# A nanobody interface on a bacterial pleckstrin homology domain

A tryptophan flanked by glycines in a loop was the most distinctive residue of this site on the target, a bacterial pleckstrin homology domain-containing protein from Actinomycetes. The binder was a nanobody (VHH) of 116 residues. All structures and effects described here were computed, and remain plausible predictions that no measurement has checked.

Target sequence: MSEFALRYETWFRLPAVLLGMGPGVSGVTVGAAGVTVRMGWVFRAEIPLSSITSAGSDGGRVGGWGVHGFGGRWLVNGSSRGLVRLRIEPDARAAVLLVPVRLRELRISVEQPQALLAALGRPA

Starting binder: QLQLVESGGGLVQAGGSLRLSCTASGSTLMMGWFRQGPGKEREFVAVILTGGGNTYYVDSVKGRFTISRDNAKNTLYLQMNSLKSEDTAVYYCAAIPAALNPFMYWGKGTRVTVSS

The two are predicted to dock like this:
């Protein structure tokens, strides 16, 4: 079981901690059964490995920090850097502020994006 | 979509005071002030939590700055006293809405210049 820290901008760390979204309660865990993604109490997803149809580095823009999404597409980021994009089929289950949502695409900011991709069995 | 409108910036002599205001278009979980000085990274200044009204400050402004909120008007204030040249920056109002998508939004900023 491998654990990967989310990446946070220095200035976002304190606000994130105050809202229960900070680095100490957040992360990505890759295990035999699948991938767990958490940003504190605000975001949770359980993604079967067999459902991940693609994984790679993401050079796209972000419009802010935290948890944002629509239509099964979610951005979970503490930073504009270190982004990884996962495409997921069939949709995985996730929760945002404890409200169930469907997850077919996830963008996440991680400290070690290449290490996460390697753990998922994907070339960088 | 949360909109934030700041006001109150300006030029002031060291030792002086300014009060910044920010009006939010909707309910928030958190509001706060951030700043970016010339050639520096954006820095946290102060936040206030909506639920309990708890406040937090960066050490460099404690005792000089006071964050407060008028919940009825959805308006955030920053009272800045004993201003120093190091406080020169663009000050941004920021908020996380009380809605699905807890995503931090910020305003366009208001410039504060402290002359020595």
């Amino acid at each position: 079981m491998s654990e990967f820290a989310l990446r946070y901008e220095t200035w976002f760390r304190l606000p994130a901690v105050l809202l229960g979204m900070g680095p100490g309660v957040s992360g990505v865990t890759v295990g035999a059964a699948g991938v767990t993604v958490r940003m504190g109490w605000v975001f949770r997803a359980e993604i079967p490995l067999s459902s991940i149809t693609s994984a790679g580095s993401d050079g796209g823009r972000v419009g802010g920090w935290g948890v944002h999404g629509f239509g099964g597409r979610w951005l979970v980021n503490g930073s504009s850097r270190g982004l990884v994009r996962l495409r997921i089929e069939p949709d995985a289950r996730a929760a945002v502020l404890l409200v169930p949502v469907r997850l077919r695409e996830l963008r996440i900011s991680v400290e070690q994006p290449q290490a996460l991709l390697a753990a998922l069995g994907r070339p960088a | 979509q949360l909109q934030l409108v700041e006001s109150g910036g300006g030029l002031v002599q060291a030792g002086g005071s300014l009060r910044l205001s920010c009006t939010a278009s909707g309910s928030t979980l958190m509001m706060g002030w951030f700043r970016q000085g010339p050639g520096k990274e954006r820095e946290f200044v102060a936040v206030i939590l909506t639920g309990g009204g708890n406040t937090y400050y960066v050490d460099s402004v404690k005792g000089r700055f006071t964050i407060s909120r008028d919940n009825a008007k959805n308006t955030l204030y920053l009272q800045m006293n004993s201003l120093k040249s190091e406080d020169t920056a663009v000050y941004y109002c920021a908020a996380i809405p009380a809605a699905l998508n807890p995503f931090m939004y910020w305003g366009k900023g208001t410039r504060v210049t402290v002359s020595s």

Residues are numbered sequentially along each chain, not by an antibody scheme. Each step made one or two replacements in the parent, meaning the best design up to that point.

## The binder's CDR3 and CDR2 loops

Step 1. With Ile96Val and Phe103Ser, both in CDR3, the binder was predicted to hold the target much as before. One replacement trimmed a methyl group and the other exchanged an aromatic ring for a small polar side chain. Neither the starting design nor this variant could be placed reliably on the target, so the tie said little about either position. The starting design remained the parent.

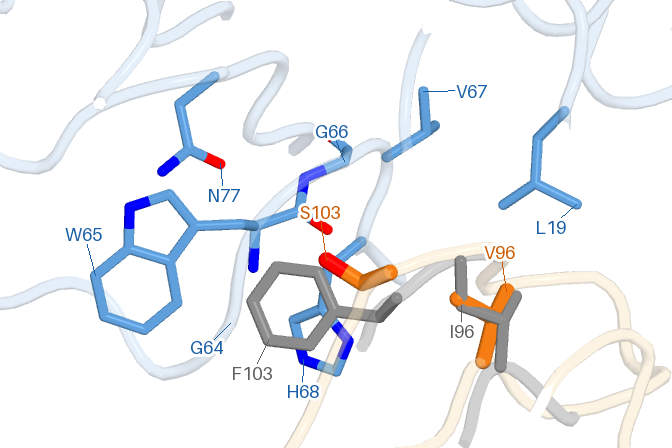
Binder replacements Phe103Ser and Ile96Val near target Leu19, Trp65 and His68, with old side chains in gray, new ones in orange and target residues in blue. Each close-up shows one of several predicted models, with close polar atoms joined by dashes; the text goes by what most predictions agree on, which may be fewer bonds.

Step 2. What happened to predicted binding with Leu49Phe and Asn101Ser was that it went down. The pair put a larger ring into CDR2 and a shorter polar group into CDR3. With no dependable binding geometry before or after, contacts could not explain the drop, and neither replacement was kept.

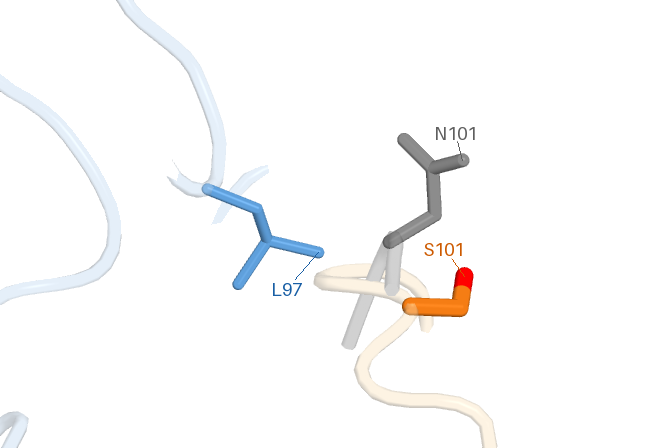
Binder replacement Asn101Ser near target Leu97, with the old binder laid onto the new pose.

Step 3. For the Pro102Ala and Phe103Ile variant, binding to the target probably deteriorated. Alanine lifted the backbone restriction imposed by proline, and isoleucine put a branched aliphatic group in place of a flat ring. The binder's placement stayed uncertain, leaving the cause unresolved, and the parent was retained.

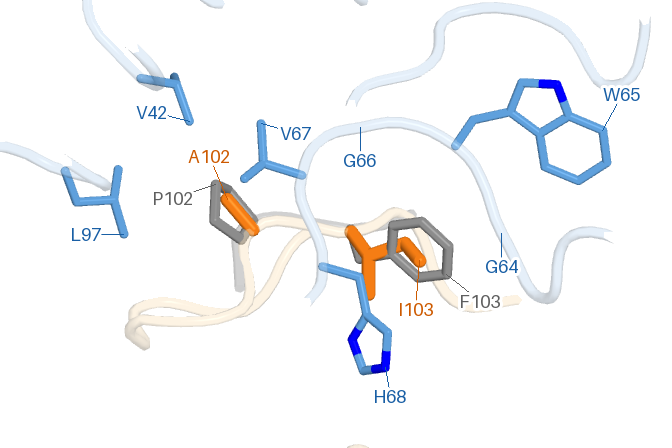
Binder replacements Phe103Ile and Pro102Ala with target Val42, Trp65, Val67 and Leu97.

Step 4. The thing to know about Leu100Met with Phe103Glu was that it left the modelled interaction about where it had been. Methionine offered a more flexible nonpolar chain, while glutamate brought a negative charge into CDR3. Again neither design had a well-defined position on the target, so this was no evidence that a formed interface would tolerate the charge. The parent did not change.

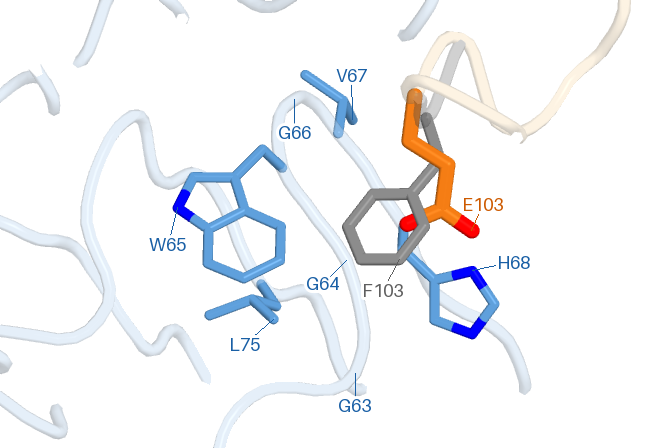
Binder replacement Phe103Glu beside target residues Gly63 to His68 and Leu75.

Step 5. Judged against the parent, the Ile96Val and Pro102Val variant's predicted hold on the target was firmer. The binder now took up a definite position. Its Val96 lay against Leu19 on a target helix, and its Val102 nestled among the target's nonpolar Met21, Val42 and Leu97. The backbone of Val102 also formed a hydrogen bond with the backbone of target Val67, in a strand.

Proline has no amide hydrogen to donate, whereas valine has one and favors an extended backbone, so Val102 may have helped CDR3 pair with that strand. Neither replacement was tested alone, however, and the gain belonged to the pair. Both were carried forward in the new parent.

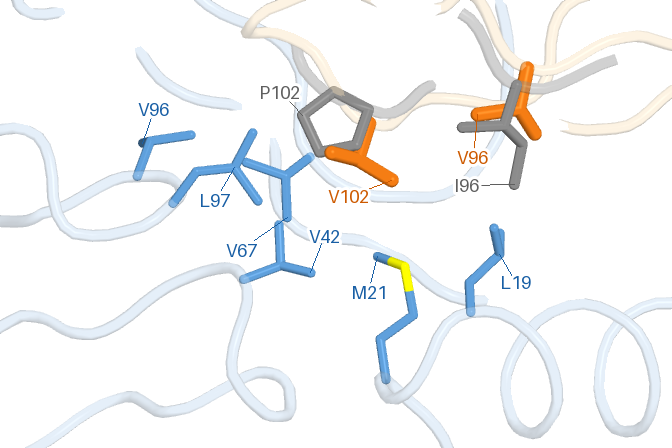
Binder replacements Pro102Val and Ile96Val with target Leu19, Met21, Val42, Val67 and Leu97.

## The target's glycine-rich loop and nearby helix

Step 6. Asn101Ser and Phe103Thr in the binder: likely a far poorer binder than the parent. In the parent, Asn101 rested against target His68 and made a hydrogen bond to the backbone of target Gly69. The binder's Phe103 lay along target Gly63, Gly64, Trp65, Gly66, Val67 and His68, and also reached Leu75. Glycines leave the backbone exposed, which lets a flat ring approach closely. The shorter serine and threonine presumably could not cover the same surface, and the variant, which had no reliable placement, was dropped.

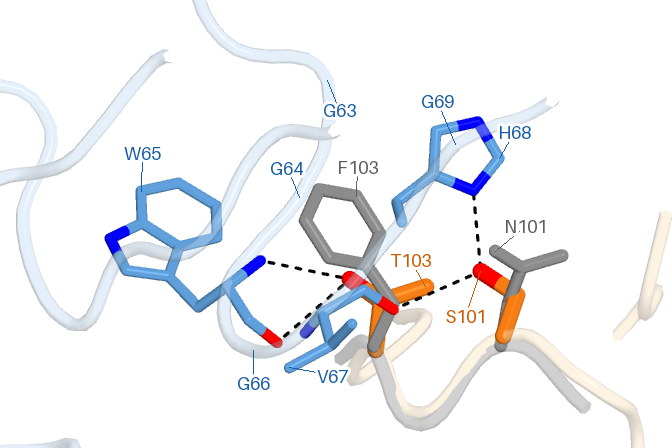
Binder replacements Phe103Thr and Asn101Ser along target residues Gly63 to Gly69.

Step 7. With Met104Phe, the binder was expected to bind the target less avidly. Met104 had contacted Phe12 and Pro15 on the target helix and shared a backbone hydrogen bond with target Trp65. Phenylalanine preserved these interactions and added packing against Trp65, but the binder's Met30 lost its contact with target Pro15. The rigid ring may have disturbed neighboring packing that a flexible methionine accommodated. Met104 stayed.

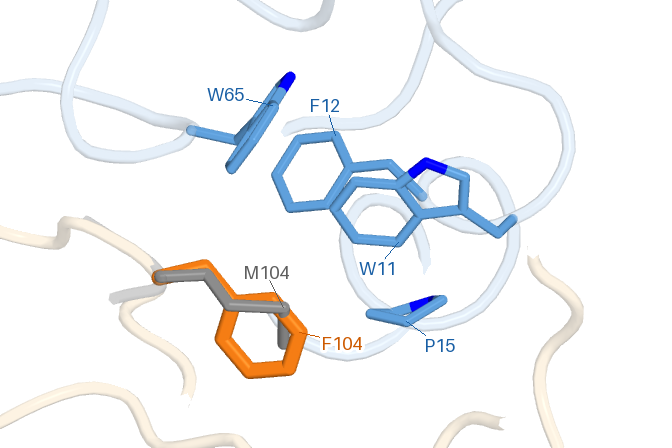
Binder replacement Met104Phe among target Trp11, Phe12, Pro15 and Trp65.

Step 8. With Asn101Met and Phe103Asn, computed binding went down sharply. Methionine lacked the amide suited to hydrogen bonding with the backbone of target Gly69, and asparagine was a small, polar substitute for the ring along the glycine-rich loop. No trustworthy arrangement of the complex emerged. Either loss could have contributed, and the parent was kept.

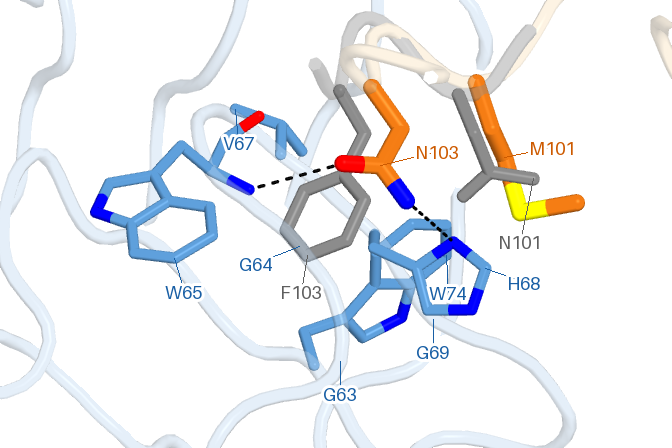
Binder replacements Phe103Asn and Asn101Met with target Trp65, His68, Gly69 and Trp74.

Step 9. For the Phe103Thr and Met104Leu variant, binding probably deteriorated. The pair removed the ring from the target's loop and introduced a branched side chain where methionine had met target Phe12 and Pro15. The binder's position became uncertain, so the new residues could not be assigned contacts or separate shares of the loss. Neither was adopted.

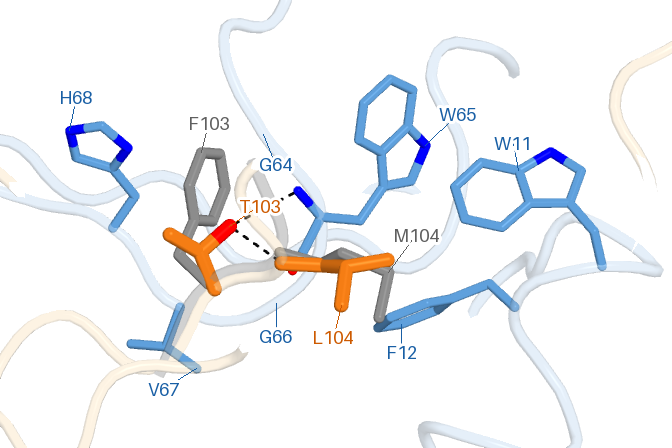
Binder replacements Phe103Thr and Met104Leu with target Trp11, Phe12, Trp65 and His68.

## The nonpolar surfaces around target Leu19 and Val99

Step 10. The point about Leu29Ile with Leu100Met was that it strengthened the predicted interaction. In CDR1, Leu29 had made no consistent contact with the target, whereas Ile29 settled against target Leu19. In CDR3, Leu100 had touched the target's Val96, Leu97 and Val99, and Met100 retained only Val99 in this model.

The new nonpolar contact on the helix may have helped, or methionine may have fitted its patch with less strain. Leu100Met had also appeared in step 4, but with another partner and another parent, so its effect could not be separated. Both replacements entered the parent.

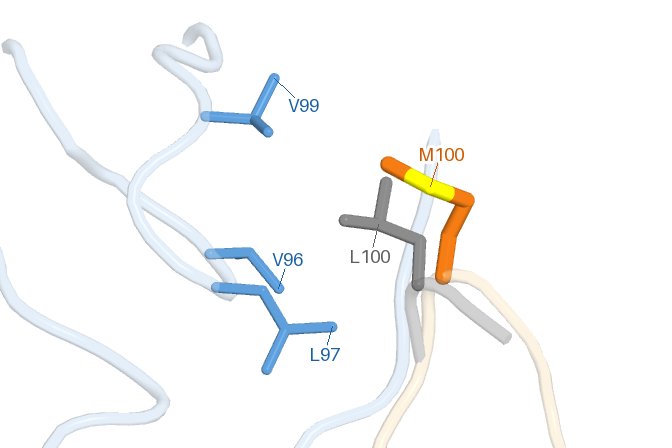
Binder replacement Leu100Met beside target Val96, Leu97 and Val99.

## CDR3 around target Trp65

Step 11. Compared with this parent, the Phe103Gly variant's modelled hold on the target was far looser. Glycine removed the entire side chain that had lain against target Gly63 to His68 and Leu75, and the binder no longer had a settled position. As a single replacement, this tied the loss to position 103. The missing ring was the likeliest cause, though added backbone freedom may also have mattered. Phe103 was retained.

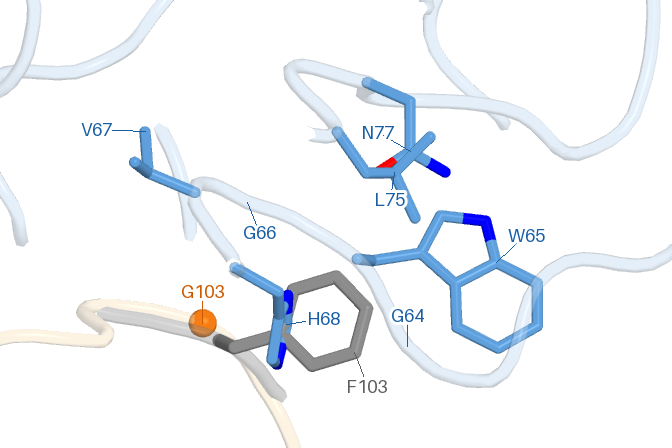
Binder replacement Phe103Gly with target Gly64 to His68, Leu75 and Asn77.

Step 12. Met104Val in the binder: likely a much poorer binder than the parent. Methionine had reached target Phe12 and Pro15 while its backbone bonded to target Trp65, but with valine the complex could not be modelled with any certainty. Valine is shorter and branches close to the backbone. Taken with the phenylalanine and leucine variants, this suggested that the position needed reach and flexibility as well as nonpolar character. The variant was set aside.

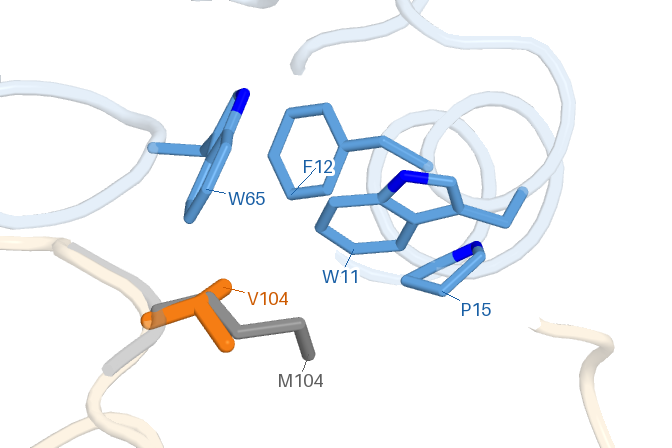
Binder replacement Met104Val among target Trp11, Phe12, Pro15 and Trp65.

Step 13. With Asn101Phe and Phe103Asn, the binder was predicted to bind far less avidly. The two residues simply traded places, leaving the composition of CDR3 the same, yet the defined binding geometry disappeared. A ring nearby apparently could not make up for disrupting the parent's arrangement, with the amide by target Gly69 and the ring along the glycine-rich loop. That arrangement was kept.

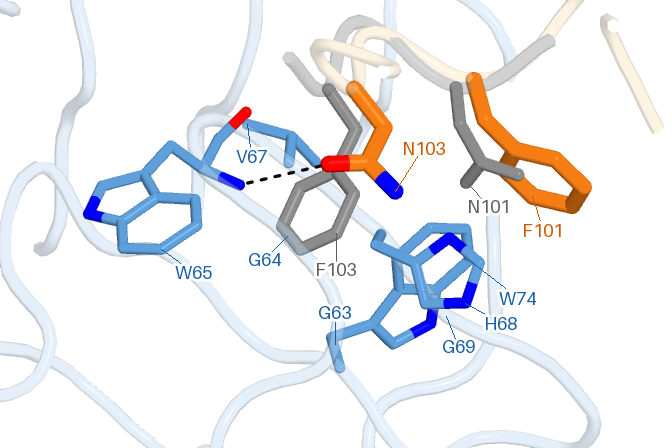
Binder replacements Phe103Asn and Asn101Phe with target Trp65, His68, Gly69 and Trp74.

Step 14. What happened to computed binding with Phe103Tyr was that it fell. Tyrosine touched the same target residues as phenylalanine and added hydrogen bonds to the backbone of target Gly63 and Gly64. Meanwhile, the binder's Val102 lost a contact with target Leu19 that it had in this parent. A hydroxyl must give up bonds to water when it enters an interface, and here it may also have nudged CDR3 away from the helix. The extra hydrogen bonds brought no net benefit, and Phe103 stayed.

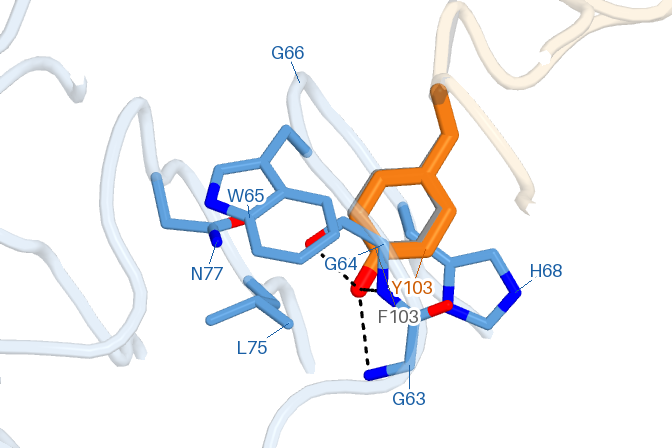
Binder replacement Phe103Tyr with target Gly63, Gly64, Trp65, His68 and Leu75.

## The margins near target Leu18 and Leu97

Step 15. For the Val47Trp variant, binding to the target probably deteriorated severely. Val47, at the base of CDR2, had only grazed Pro15 and Leu18 on the target helix. Such light contact can look like room for a larger residue, but with tryptophan the binder had no dependable placement. The bulky indole may have crowded the helix or the binder's own loops. Valine was kept.

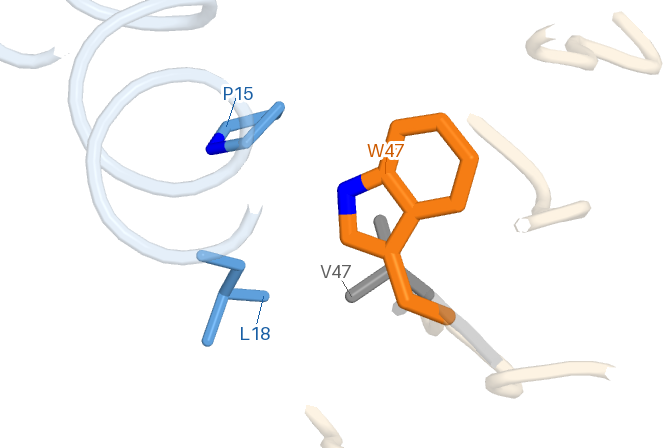
Binder replacement Val47Trp beside target Pro15 and Leu18.

Step 16. The thing to know about Ala99Gly was that it strengthened the modelled interaction. Alanine and glycine at this CDR3 position both merely brushed target Leu97, so contacts did not explain the gain. Glycine allows backbone angles that are unfavorable for alanine and may have eased the turn leading into binder residues 100 to 104. This variant became the parent.

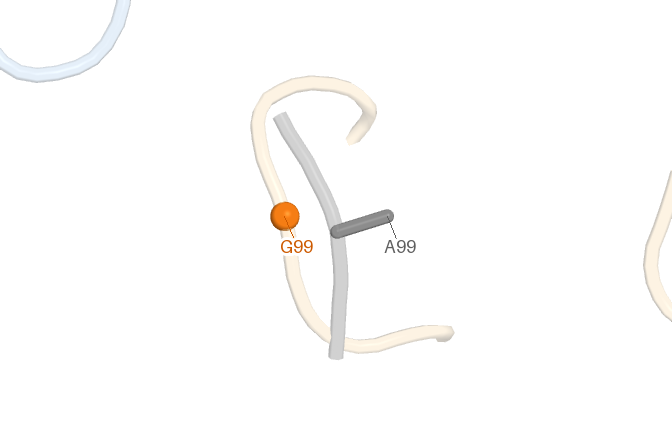
Binder replacement Ala99Gly, with no target residue close enough to be drawn.

## The center of the site, from loop to helix

Step 17. Judged against the parent that now carried Gly99, the Phe103Gly variant's predicted hold was far looser. This time the binder could still be placed, which made the local loss visible. Where phenylalanine had covered target Gly63 to His68 and Leu75, glycine only skimmed Trp65, Gly66 and Val67. The agreement with step 11 supported a central role for the ring's packing, and the parent stood.

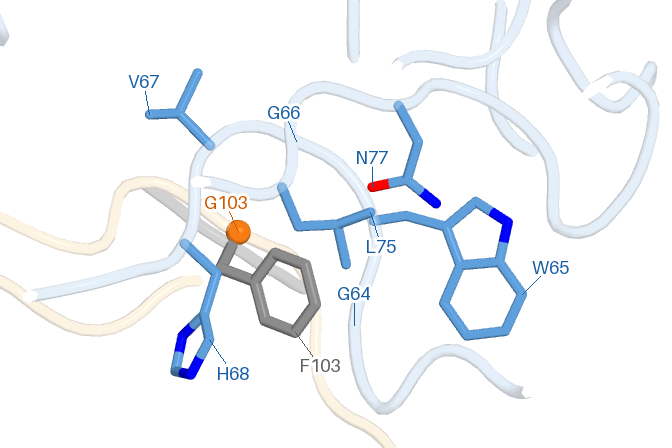
Binder replacement Phe103Gly beside target Trp65, Gly66, Val67, His68 and Leu75.

Step 18. Met30Val in the binder: likely a far weaker binder than the parent. From CDR1, Met30 had stretched across Pro15, Leu18 and Leu19 on one face of the target helix. Valine managed only a glancing contact with Leu19. As at position 104, a short branched side chain seemed unable to span the surface that methionine reached, and Met30 was retained.

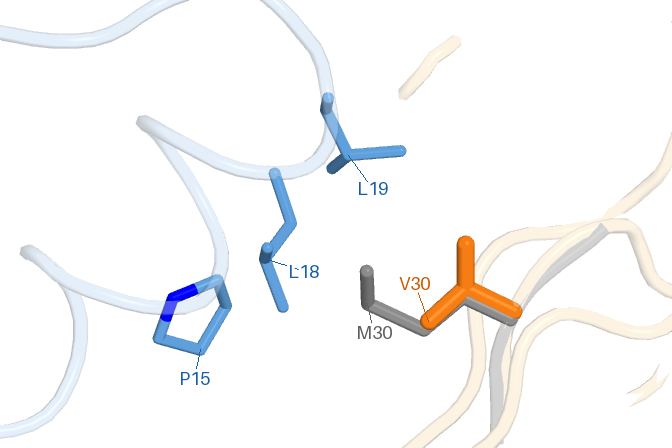
Binder replacement Met30Val facing target Pro15, Leu18 and Leu19.

Step 19. With Val102Ile and Met104Phe, the binder was expected to bind much less avidly. Ile102 kept the contacts with target Met21, Val42 and Leu97 and the backbone bond to Val67, but lost Leu19. Phe104 kept the contacts with target Phe12 and Pro15 and the backbone bond to Trp65. So small a change in contacts did not account for so large a drop, although enlarging both side chains may have strained a close fit. Met104Phe had been unfavorable alone in an earlier parent, while Val102Ile was never isolated. Neither was carried forward.

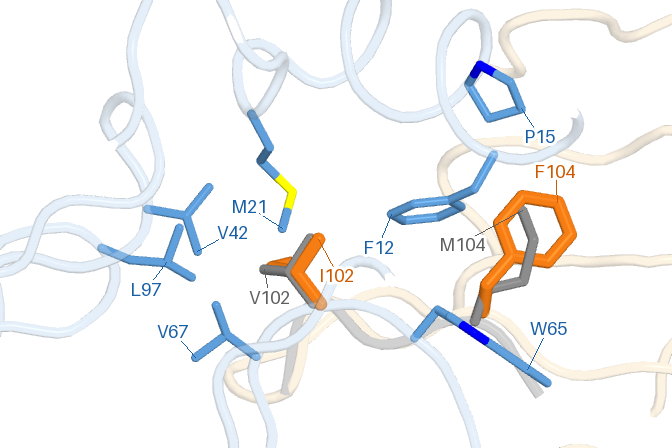
Binder replacements Val102Ile and Met104Phe with target Phe12, Pro15, Met21, Val42, Trp65, Val67 and Leu97.

## The whole interface

The highest-ranked design was the parent formed in step 16. It carried Leu29Ile, Ile96Val, Ala99Gly, Leu100Met and Pro102Val, had a well-defined modelled interface, and was predicted to bind far better than the starting design.

Final binder: QLQLVESGGGLVQAGGSLRLSCTASGSTIMMGWFRQGPGKEREFVAVILTGGGNTYYVDSVKGRFTISRDNAKNTLYLQMNSLKSEDTAVYYCAAVPAGMNVFMYWGKGTRVTVSS

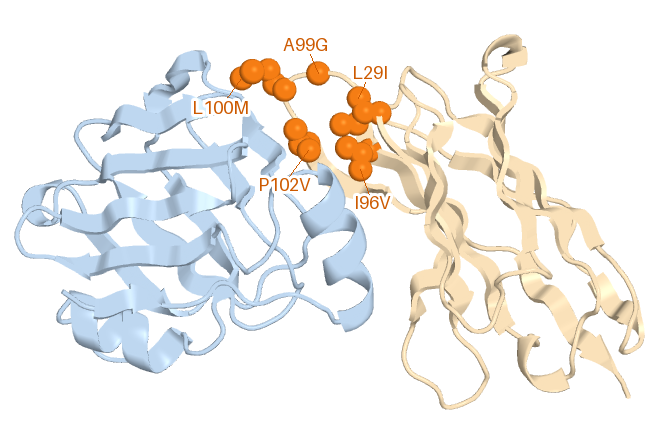
The final complex, with the target in pale blue, the binder in pale orange and the side chains that differ from the start as orange spheres.

The predictions favored a largely nonpolar interface aligned by hydrogen bonds to the target's backbone. At its center they preferred binder Phe103 along the glycine-rich loop, compact Val102 against target Leu19, Met21, Val42 and Leu97, and long, flexible Met104 against target Phe12 and Pro15. The backbones of Val102 and Met104 paired with target Val67 and Trp65, respectively. Binder Asn101 and Tyr105 added hydrogen bonds to the target's Gly69 backbone and His68, although Asn101 was only replaced together with Phe103, and Tyr105 was never varied.

On the target helix, the predictions favored another methionine at binder position 30. Untested binder residues completed this side: Phe34 met target Trp11 and Pro15, Arg42 met Trp11, Phe44 met Leu14, Tyr56 met Leu18, and Trp106 bridged Trp11 and Trp65. Glycine was preferred to alanine at binder position 99, while the binder's Val96 with Val102, and Ile29 with Met100, were supported as pairs.

The predictions argued against removing or hydroxylating the ring at binder position 103, shortening Met30 or Met104 to valine, and placing bulky aromatics at 47 or 104. They favored side chains whose length and shape suited the surface, and an added contact or hydrogen bond did not help where neighboring packing was lost.